The starting design is an antibody Fv modelled against an RNA-binding S4 domain-containing protein. All structures here are computed, and every verdict on binding comes from a calculation rather than an experiment.

Target: MPIIEFTLAEGSPFIEVNQLLKATGVCDSGGAGKMLVAEGHVSVGGEIETRKTAKIRPGQIVTCGDVRIVVRAS

Starting design: VH: EVQLVESGGGLMRPGGSLKLSCAASGFTFSDHFMSWVRQTPEKRLEWVAYIFVNGRNTYYADTEKGRFTISRDNAKNTLYLQLSSLKIEDTAMYYCVRYKMLFGQWDYWGQGTSVTVSS VL: DIKMTQSPSSMYASLGERVTFTCKASQDISTWLSWFQQRPGKSPKTLIYRASNLADGVPSRFSGSGSGQDYSLTISSLEYEDMGVYFCLQDPDNNVTFGGGTKLELK

Co-folded model of the target and the binder:
Amino acid sequence: MPIIEFTLAEGSPFIEVNQLLKATGVCDSGGAGKMLVAEGHVSVGGEIETRKTAKIRPGQIVTCGDVRIVVRAS
Amino acid sequence: EVQLVESGGGLMRPGGSLKLSCAASGFTFSDHFMSWVRQTPEKRLEWVAYIFVNGRNTYYADTEKGRFTISRDNAKNTLYLQLSSLKIEDTAMYYCVRYKMLFGQWDYWGQGTSVTVSS
Amino acid sequence: DIKMTQSPSSMYASLGERVTFTCKASQDISTWLSWFQQRPGKSPKTLIYRASNLADGVPSRFSGSGSGQDYSLTISSLEYEDMGVYFCLQDPDNNVTFGGGTKLELK
Repeated sequence: MPIIEFTLAEGSPFIEVNQLLKATGVCDSGGAGKMLVAEGHVSVGGEIETRKTAKIRPGQIVTCGDVRIVVRAS
Repeated sequence: EVQLVESGGGLMRPGGSLKLSCAASGFTFSDHFMSWVRQTPEKRLEWVAYIFVNGRNTYYADTEKGRFTISRDNAKNTLYLQLSSLKIEDTAMYYCVRYKMLFGQWDYWGQGTSVTVSS
Repeated sequence: DIKMTQSPSSMYASLGERVTFTCKASQDISTWLSWFQQRPGKSPKTLIYRASNLADGVPSRFSGSGSGQDYSLTISSLEYEDMGVYFCLQDPDNNVTFGGGTKLELK
């Protein structure tokens, strides 16, 4: 699976993890993203993340299943 | 029951264009990553492209990059592959494949549609 | 690109034998490997995903193992219906590649 580079919106210091999963097409809704997180399918920096709306900042790497997302500043 | 039915294959000349379709049923199409895989006359399997659930993230094998476009219509439960600038080496059986991203599982393959490119 | 090497290109075995297929990656693929069976005239069918997980409906005589660059598929006791071509696939990165396949024929 590819490494996706996700660029934050201008002026935004972070994106919530569930919204990141939606925005990158890993899932089709923010609610589906929350469920993926709550079920333990998502890691941030190599550690499982269970906080459904955890803030993801530039330089962090999010993984879900076969997908890896690198978050970058705008 | 899960079904993936490819169509749109045919006999083409080099440089031609063709659009393949895959009709999906028996599952929630919009929840699944989808892919095209082809099998050459020599029986080699070659990945062509895959597409995320929202249709905006797409990835292509290097050999087809710039010539092929994968797309999906989630309202119609249909996956597409636009083939352009066809070459003889694009001759293959083209399979529509469902991909379960959470498990790394290529879990259901269609019957395929045949594309032949010859002079 | 990550190359997947399957050898030999064909092998012969008798019913009831233990058969092992091998697949070698050109670099570490961290168990993101699948095994497929293709019978003549049919579409490929998934046997194993993530190196060692048996897909639904696949007989328990099939098993997968391996890590890093080296992976194996084993049939514990060969049955007639197991004849066909076996492919491996890797997908840990932006590059999805198949092995060249190993054809299994009845001795």

Numbering is sequential along each chain. Binder residues are marked heavy or light, and the rest belong to the target.

In CDR-H2, heavy F52 lies across P2, I4, G25 and V67, while heavy V53 and N57 hydrogen-bond to the backbone at G25 and T24. In CDR-H3, heavy M101 rests against V26 and the C64–V67 stretch, and heavy L102 reaches L36 and H41. CDR-L3 holds the target's N-terminus. Heavy D31 sits near the like-charged D28, and light D91 near D66. This design is the current lead.

Problem: What happens with heavy F33I, F52L, V53P and M101F?

Solution: The modelled interface deteriorates, and the mutant has no reliable pose. Heavy F33, F52 and M101 all touch V67 in the current lead, so reshaping them together may disrupt a shared hydrophobic patch. Proline also removes the backbone NH at heavy 53, beside G25.

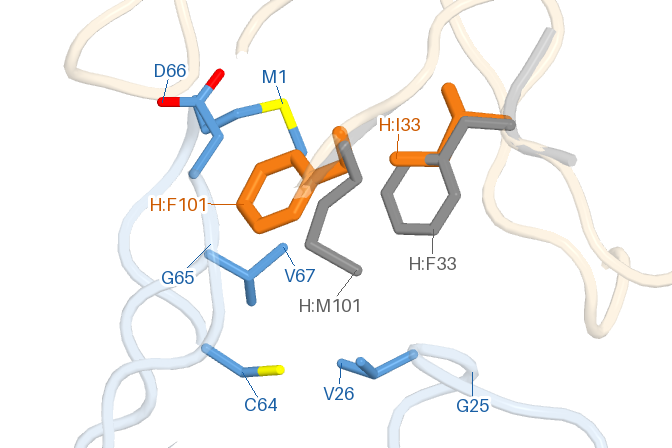
Heavy M101F and F33I are overlaid on the earlier pose near V26, D66 and V67, with old side chains gray, new ones orange and target residues blue. The close-ups each come from a single predicted structure, whose polar contacts are dashed; some don't hold up in repeat predictions, and the text doesn't count them.

Problem: How does a mutant with heavy R56W and Y99H plus light W32S and D91R fare?

Solution: Predicted affinity decreases, with no dependable placement. Light D91R removes a repulsion with D66, but heavy Y99 and light W32, which both lie against that aspartate, become smaller. Heavy R56 has no stable contact to lose.

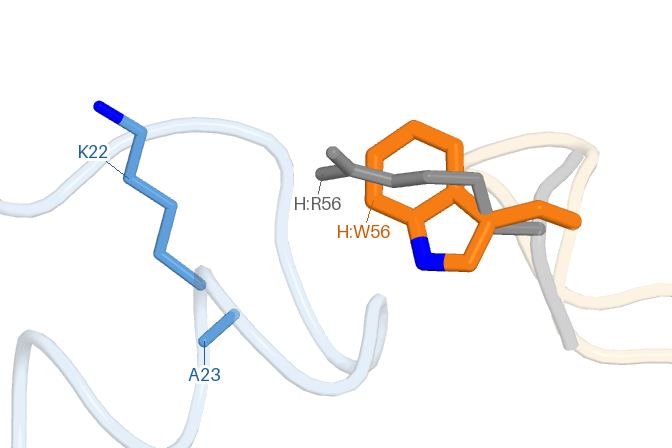
Heavy R56W is overlaid on the earlier pose near K22 and A23.

Problem: What follows from heavy F52H, N54F and L102Y?

Solution: This mutant is inferior by the score, and its pose is uncertain. Histidine is more polar than heavy F52 and may suit its nonpolar surroundings poorly. The other mutations put bulky rings where heavy N54 meets G25 and heavy L102 meets L36 and H41.

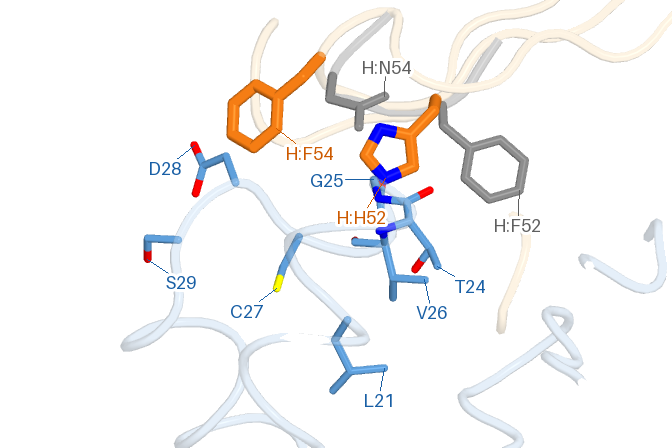
Heavy F52H and N54F are overlaid on the earlier pose near T24, G25 and V26.

Problem: What do heavy F33I and light W32Y do together?

Solution: The modelled interface improves, and this mutant becomes the current lead. Heavy I33 only grazes P2 and V67, where phenylalanine pressed on V26 and V67. Light 32 shifts from G65 and D66 to M1. Heavy Y99 leaves D66 for P2, while light R50 in CDR-L2 gains a salt bridge to D66. That charge pairing may outweigh the lost contacts, though neither mutation is tested alone.

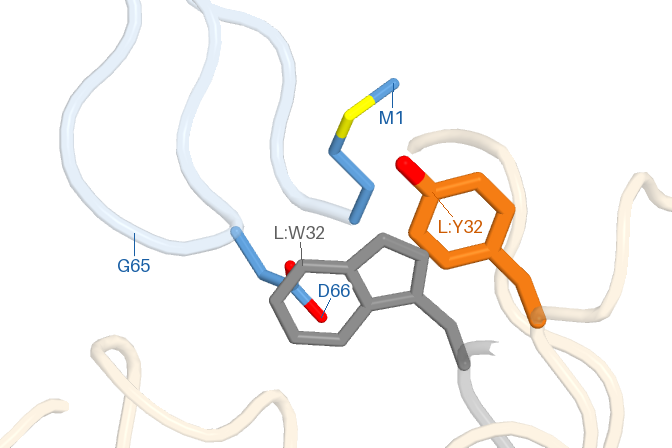
Light W32Y is shown with M1, G65 and D66.

Problem: What is the effect of heavy Y50Q and F52A with light D91T and D93E?

Solution: Predicted affinity decreases sharply, and no pose can be trusted. Both heavy mutations remove rings that cover P2, and alanine is too short to span the patch from I4 to V67. The light mutations alter the loop beside M1.

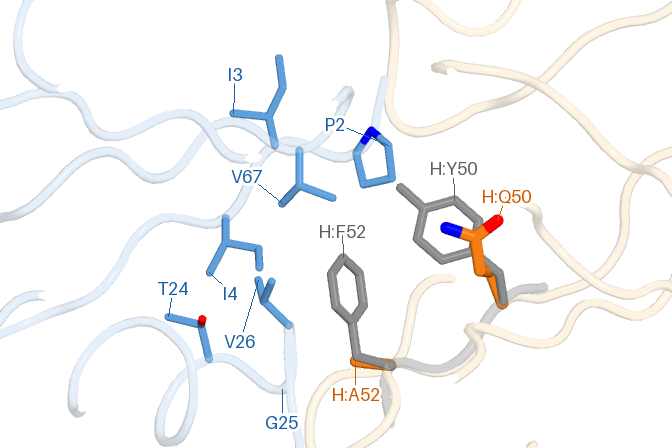
Heavy F52A and Y50Q are overlaid on the earlier pose near P2, I4 and V67.

Problem: How does heavy M101N fare with light R50Y, D93T and N94L?

Solution: The mutant is far inferior by the score and lacks a settled pose. Asparagine puts a polar amide where methionine meets V26 and V67. Tyrosine cannot keep light R50's salt bridge, and leucine lacks the amide of light N94, which bonds to the I3 backbone.

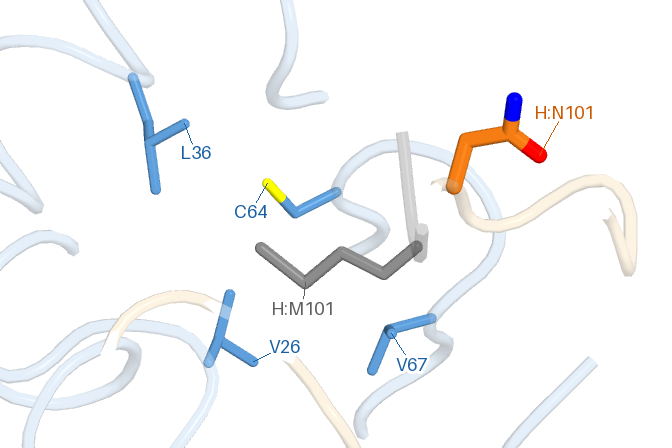
Heavy M101N is overlaid on the earlier pose near V26, L36, C64 and V67.

Problem: What comes of light Y32W and D93H?

Solution: The modelled interface deteriorates greatly, leaving the pose in doubt. Light Y32 rests on M1, and light D93 brushes M1 and I3, so larger rings might crowd the N-terminus. Yet the starting design accommodates tryptophan, and the contacts do not settle the cause.

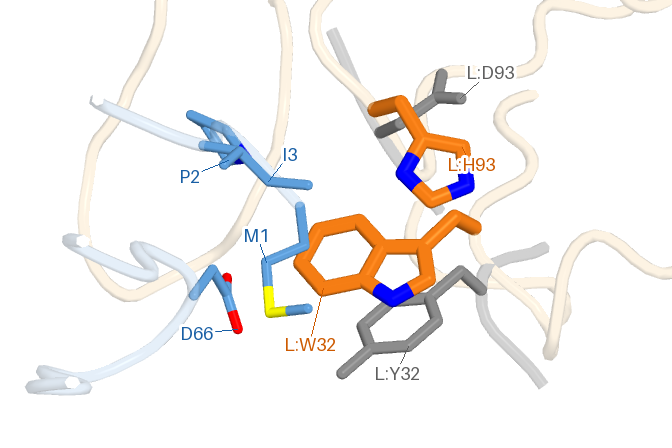
Light Y32W and D93H are shown with M1, P2, I3 and D66.

Problem: Where do heavy D31S and Y99R take the design?

Solution: There is a large decrease in predicted affinity, with no convincing pose. Serine removes the CDR-H1 charge near D28, which should help. Arginine, however, replaces a ring lying on P2 with a flexible charged chain, perhaps the costlier change.

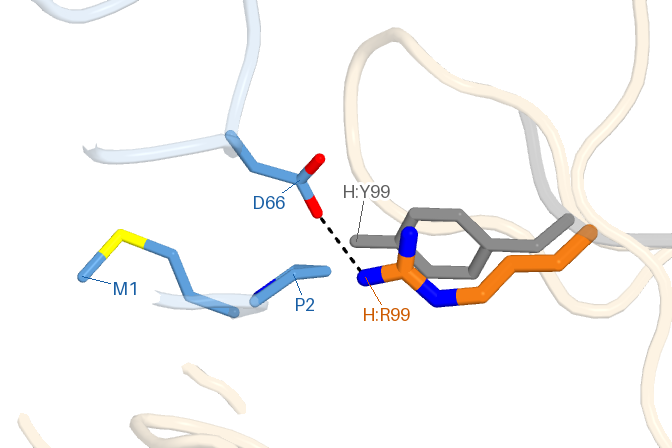
Heavy Y99R is shown with M1, P2 and D66.

Problem: What happens when CDR-H2 receives heavy Y50G, F52Y, N54S and Y59M?

Solution: By the score this mutant is much inferior, and it finds no secure placement. Glycine removes a ring from P2, and tyrosine brings a hydroxyl to heavy F52's nonpolar site. The hydrogen bonds from heavy N54 and Y59 to the backbone of A23 and I3 are also at risk.

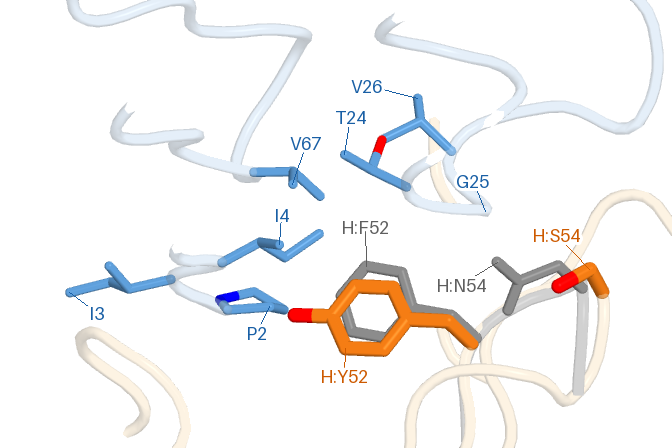
Heavy F52Y and N54S are overlaid on the earlier pose near P2, I4 and G25.

Problem: How do heavy Y99H and M101F perform as a pair?

Solution: The modelled interface deteriorates markedly, and the pose is unresolved. Histidine offers less ring surface to P2, while phenylalanine is stiffer than methionine against V26 and V67. Either could be responsible.

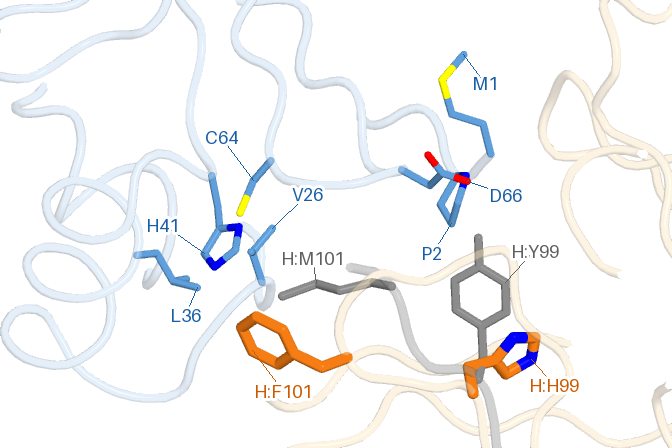
Heavy M101F and Y99H are overlaid on the earlier pose near P2, V26 and D66.

Problem: What results from heavy Y50H and F52V with light R50P?

Solution: Predicted affinity decreases steeply, without a credible pose. Both heavy side chains over P2 shrink. Proline gives up the salt bridge to D66 and may distort CDR-L2.

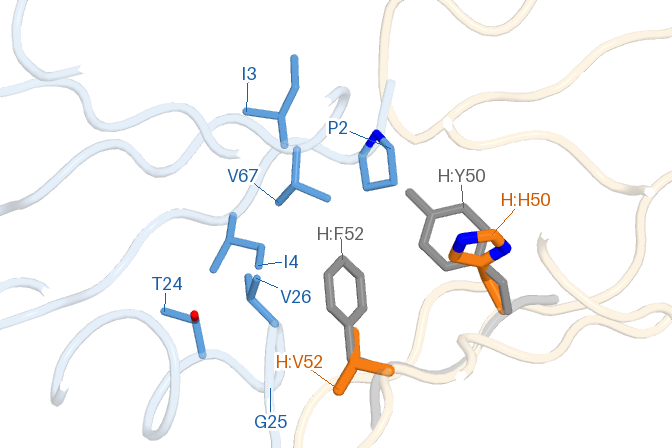
Heavy F52V and Y50H are overlaid on the earlier pose near P2, I4 and V67.

Problem: How does heavy L102R fare with light Y32L, R50K and D93Y?

Solution: It is far inferior by the score, and its position is uncertain. Arginine brings charge to leucine's place against L36 and H41, and light 32 loses its ring beside M1. Lysine keeps the charge facing D66 but has a shorter reach.

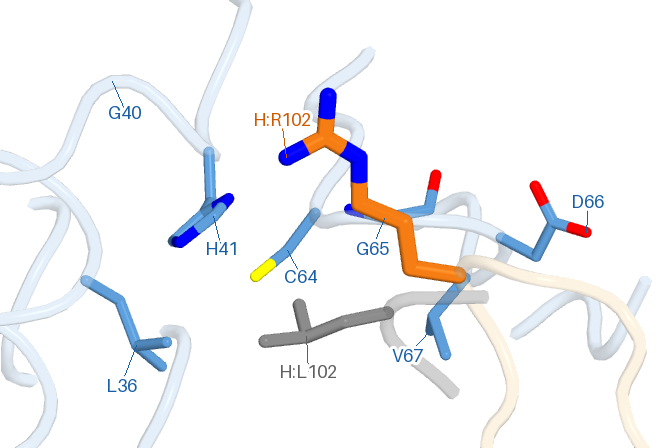
Heavy L102R is overlaid on the earlier pose near L36 and H41.

Problem: What do heavy Y50R and G104K do?

Solution: The modelled interface deteriorates severely, with no reliable pose. Arginine removes the ring on P2. Lysine might pair with D66, but it could be too long for a spot where even glycine skims that residue.

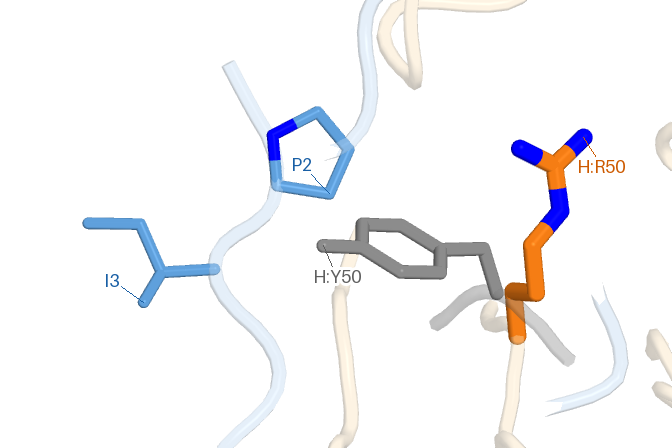
Heavy Y50R is shown with P2 and I3.

Problem: What is the effect of heavy N57T, M101F and G104S?

Solution: Predicted affinity increases greatly, making this mutant the current lead. Heavy T57 keeps the hydrogen bond to the T24 backbone and adds contact with I4. Heavy F101 retains methionine's contacts with V26, V67 and the D66 backbone, and extends to L36 and C64. Heavy S104 hydrogen-bonds to D66, as a small hydroxyl side chain readily can. The credit cannot be divided, but the earlier setbacks with M101F probably reflect the accompanying mutations.

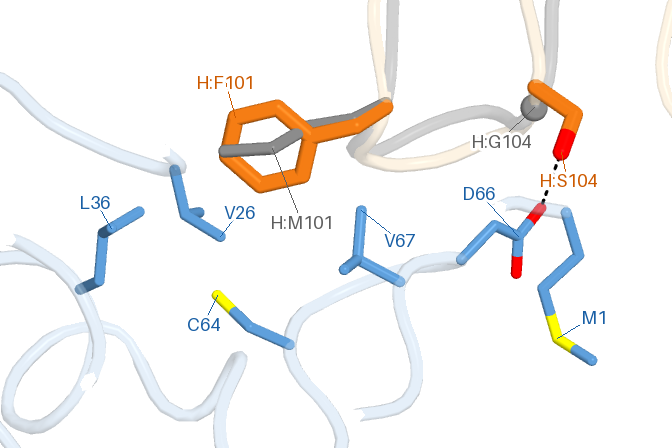
Heavy M101F and G104S are shown with V26, L36, C64, D66 and V67.

Problem: What follows from heavy V53P with light D91H, P92Y and D93G?

Solution: This mutant is superior by the score and takes over as the current lead. Heavy P53 nestles against V26 and C27, and heavy N54 inherits valine's backbone bond to G25. Light H91 keeps its backbone bond to M1, light G93 adds another, and light Y92 leans on M1 where proline hardly reached. Heavy Y99 bonds to D66 again, and heavy D31 no longer crowds D28, though heavy N54 loses A23 and heavy T57 loses I4. A firmer hold on the N-terminus and less negative charge may both contribute.

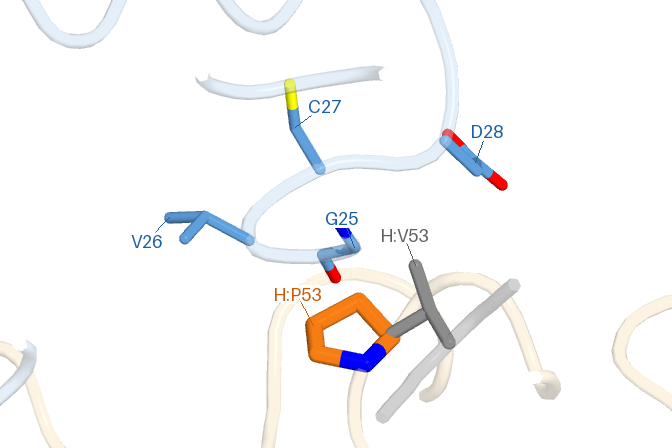
Heavy V53P is shown with G25, V26, C27 and D28.

Problem: How do heavy N54S and Y99R fare with light Y92F and G93L?

Solution: A large decrease in predicted affinity follows. Heavy R99 lies on P2 and, despite its charge, gives up tyrosine's hold on D66. Light L93 loses glycine's backbone bond to M1, although light F92 forms one. Heavy S54 still bonds to G25, while heavy F103 leaves H41. The loss at D66 is a plausible cause.

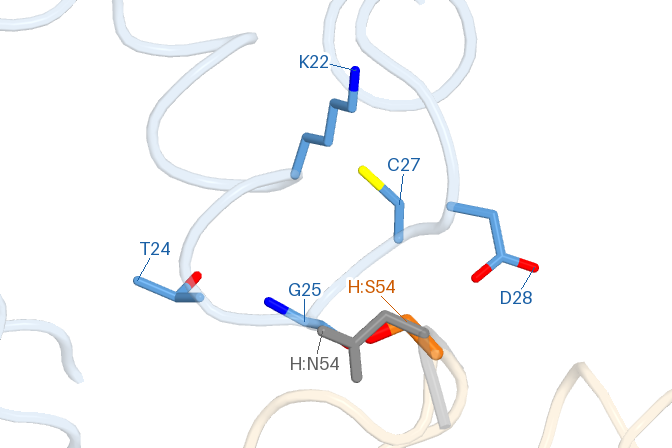
Heavy N54S is shown with T24, G25 and C27.

Problem: What happens with heavy P53F and T57L?

Solution: The modelled interface deteriorates substantially. Heavy F53 keeps V26 but loses C27. Heavy L57 touches I4 and G25 but forfeits the bond to T24, and heavy F52 and N54 both leave G25. New contacts from heavy F101 to C64 and light H91 to D66 do not compensate. The added bulk probably pries CDR-H2 off this loop.

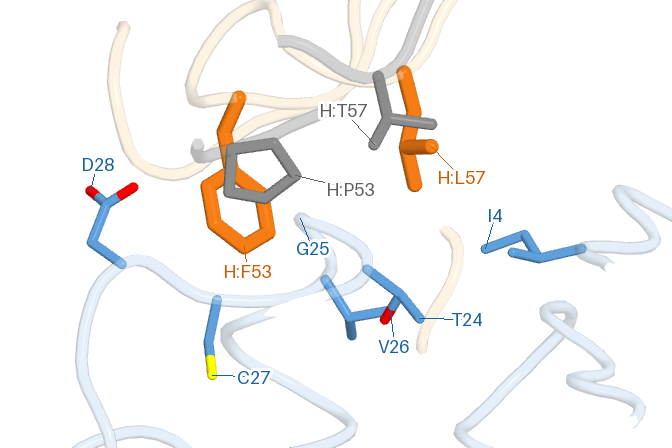
Heavy P53F and T57L are shown with I4, T24, G25, V26 and C27.

Problem: What comes of heavy Y59F and F101N with light Y92L and G93M?

Solution: The mutant is far inferior by the score, with no trustworthy pose. Heavy F59 lacks the hydroxyl that presumably bonds to I3, and heavy N101 again puts polarity against V26 and V67. The light mutations remove the ring and the flexible glycine beside M1.

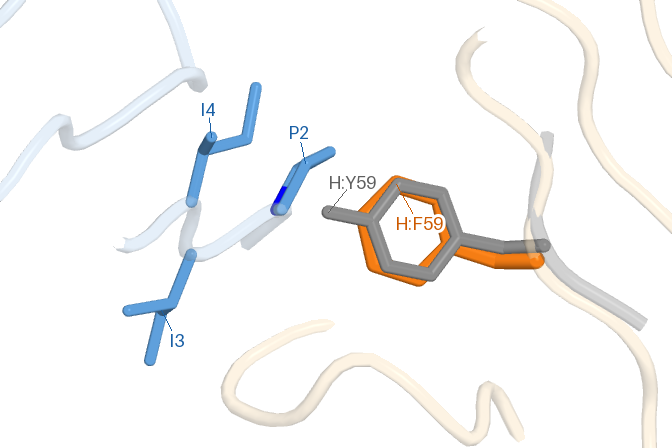
Heavy Y59F is overlaid on the earlier pose near P2, I3 and I4.

The best design overall is the current lead, carrying heavy F33I, V53P, N57T, M101F and G104S with light W32Y, D91H, P92Y and D93G. It is far superior to the start by the score, and its interface is predicted with confidence.

Final design: VH: EVQLVESGGGLMRPGGSLKLSCAASGFTFSDHIMSWVRQTPEKRLEWVAYIFPNGRTTYYADTEKGRFTISRDNAKNTLYLQLSSLKIEDTAMYYCVRYKFLFSQWDYWGQGTSVTVSS VL: DIKMTQSPSSMYASLGERVTFTCKASQDISTYLSWFQQRPGKSPKTLIYRASNLADGVPSRFSGSGSGQDYSLTISSLEYEDMGVYFCLQHYGNNVTFGGGTKLELK

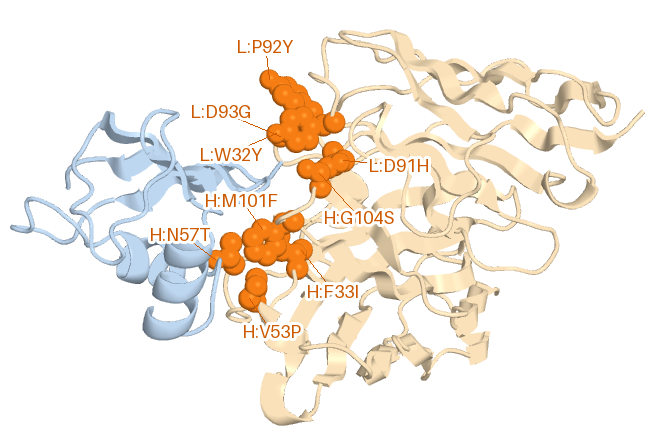
The whole final complex is shown with the target pale blue, the binder pale orange and side chains that differ from the start as orange spheres.

Since every mutant combines changes, what this target wants is inferred from patterns. The predictions favor a hydrophobic center: heavy Y50 and F52 over P2, with F52 and heavy F101 covering V26 and V67, and heavy L102 against L36 and H41. Around it they favor hydrogen bonds to the target's backbone, from compact heavy N54 and T57 at G25 and T24, and from heavy Y59 and light N94 at I3. D66 is well served by the hydroxyls of heavy Y99 and S104. M1 suits tyrosines at light 32 and 92, with backbone bonds from light H91 and G93.

The predictions argue against replacing heavy Y50, F52 or Y99, putting a polar side chain at heavy 101, or adding bulk at heavy 53 and 57 together. They also give no support to simply adding positive charge near D66, where small or aromatic hydrogen-bond donors appear to fit better.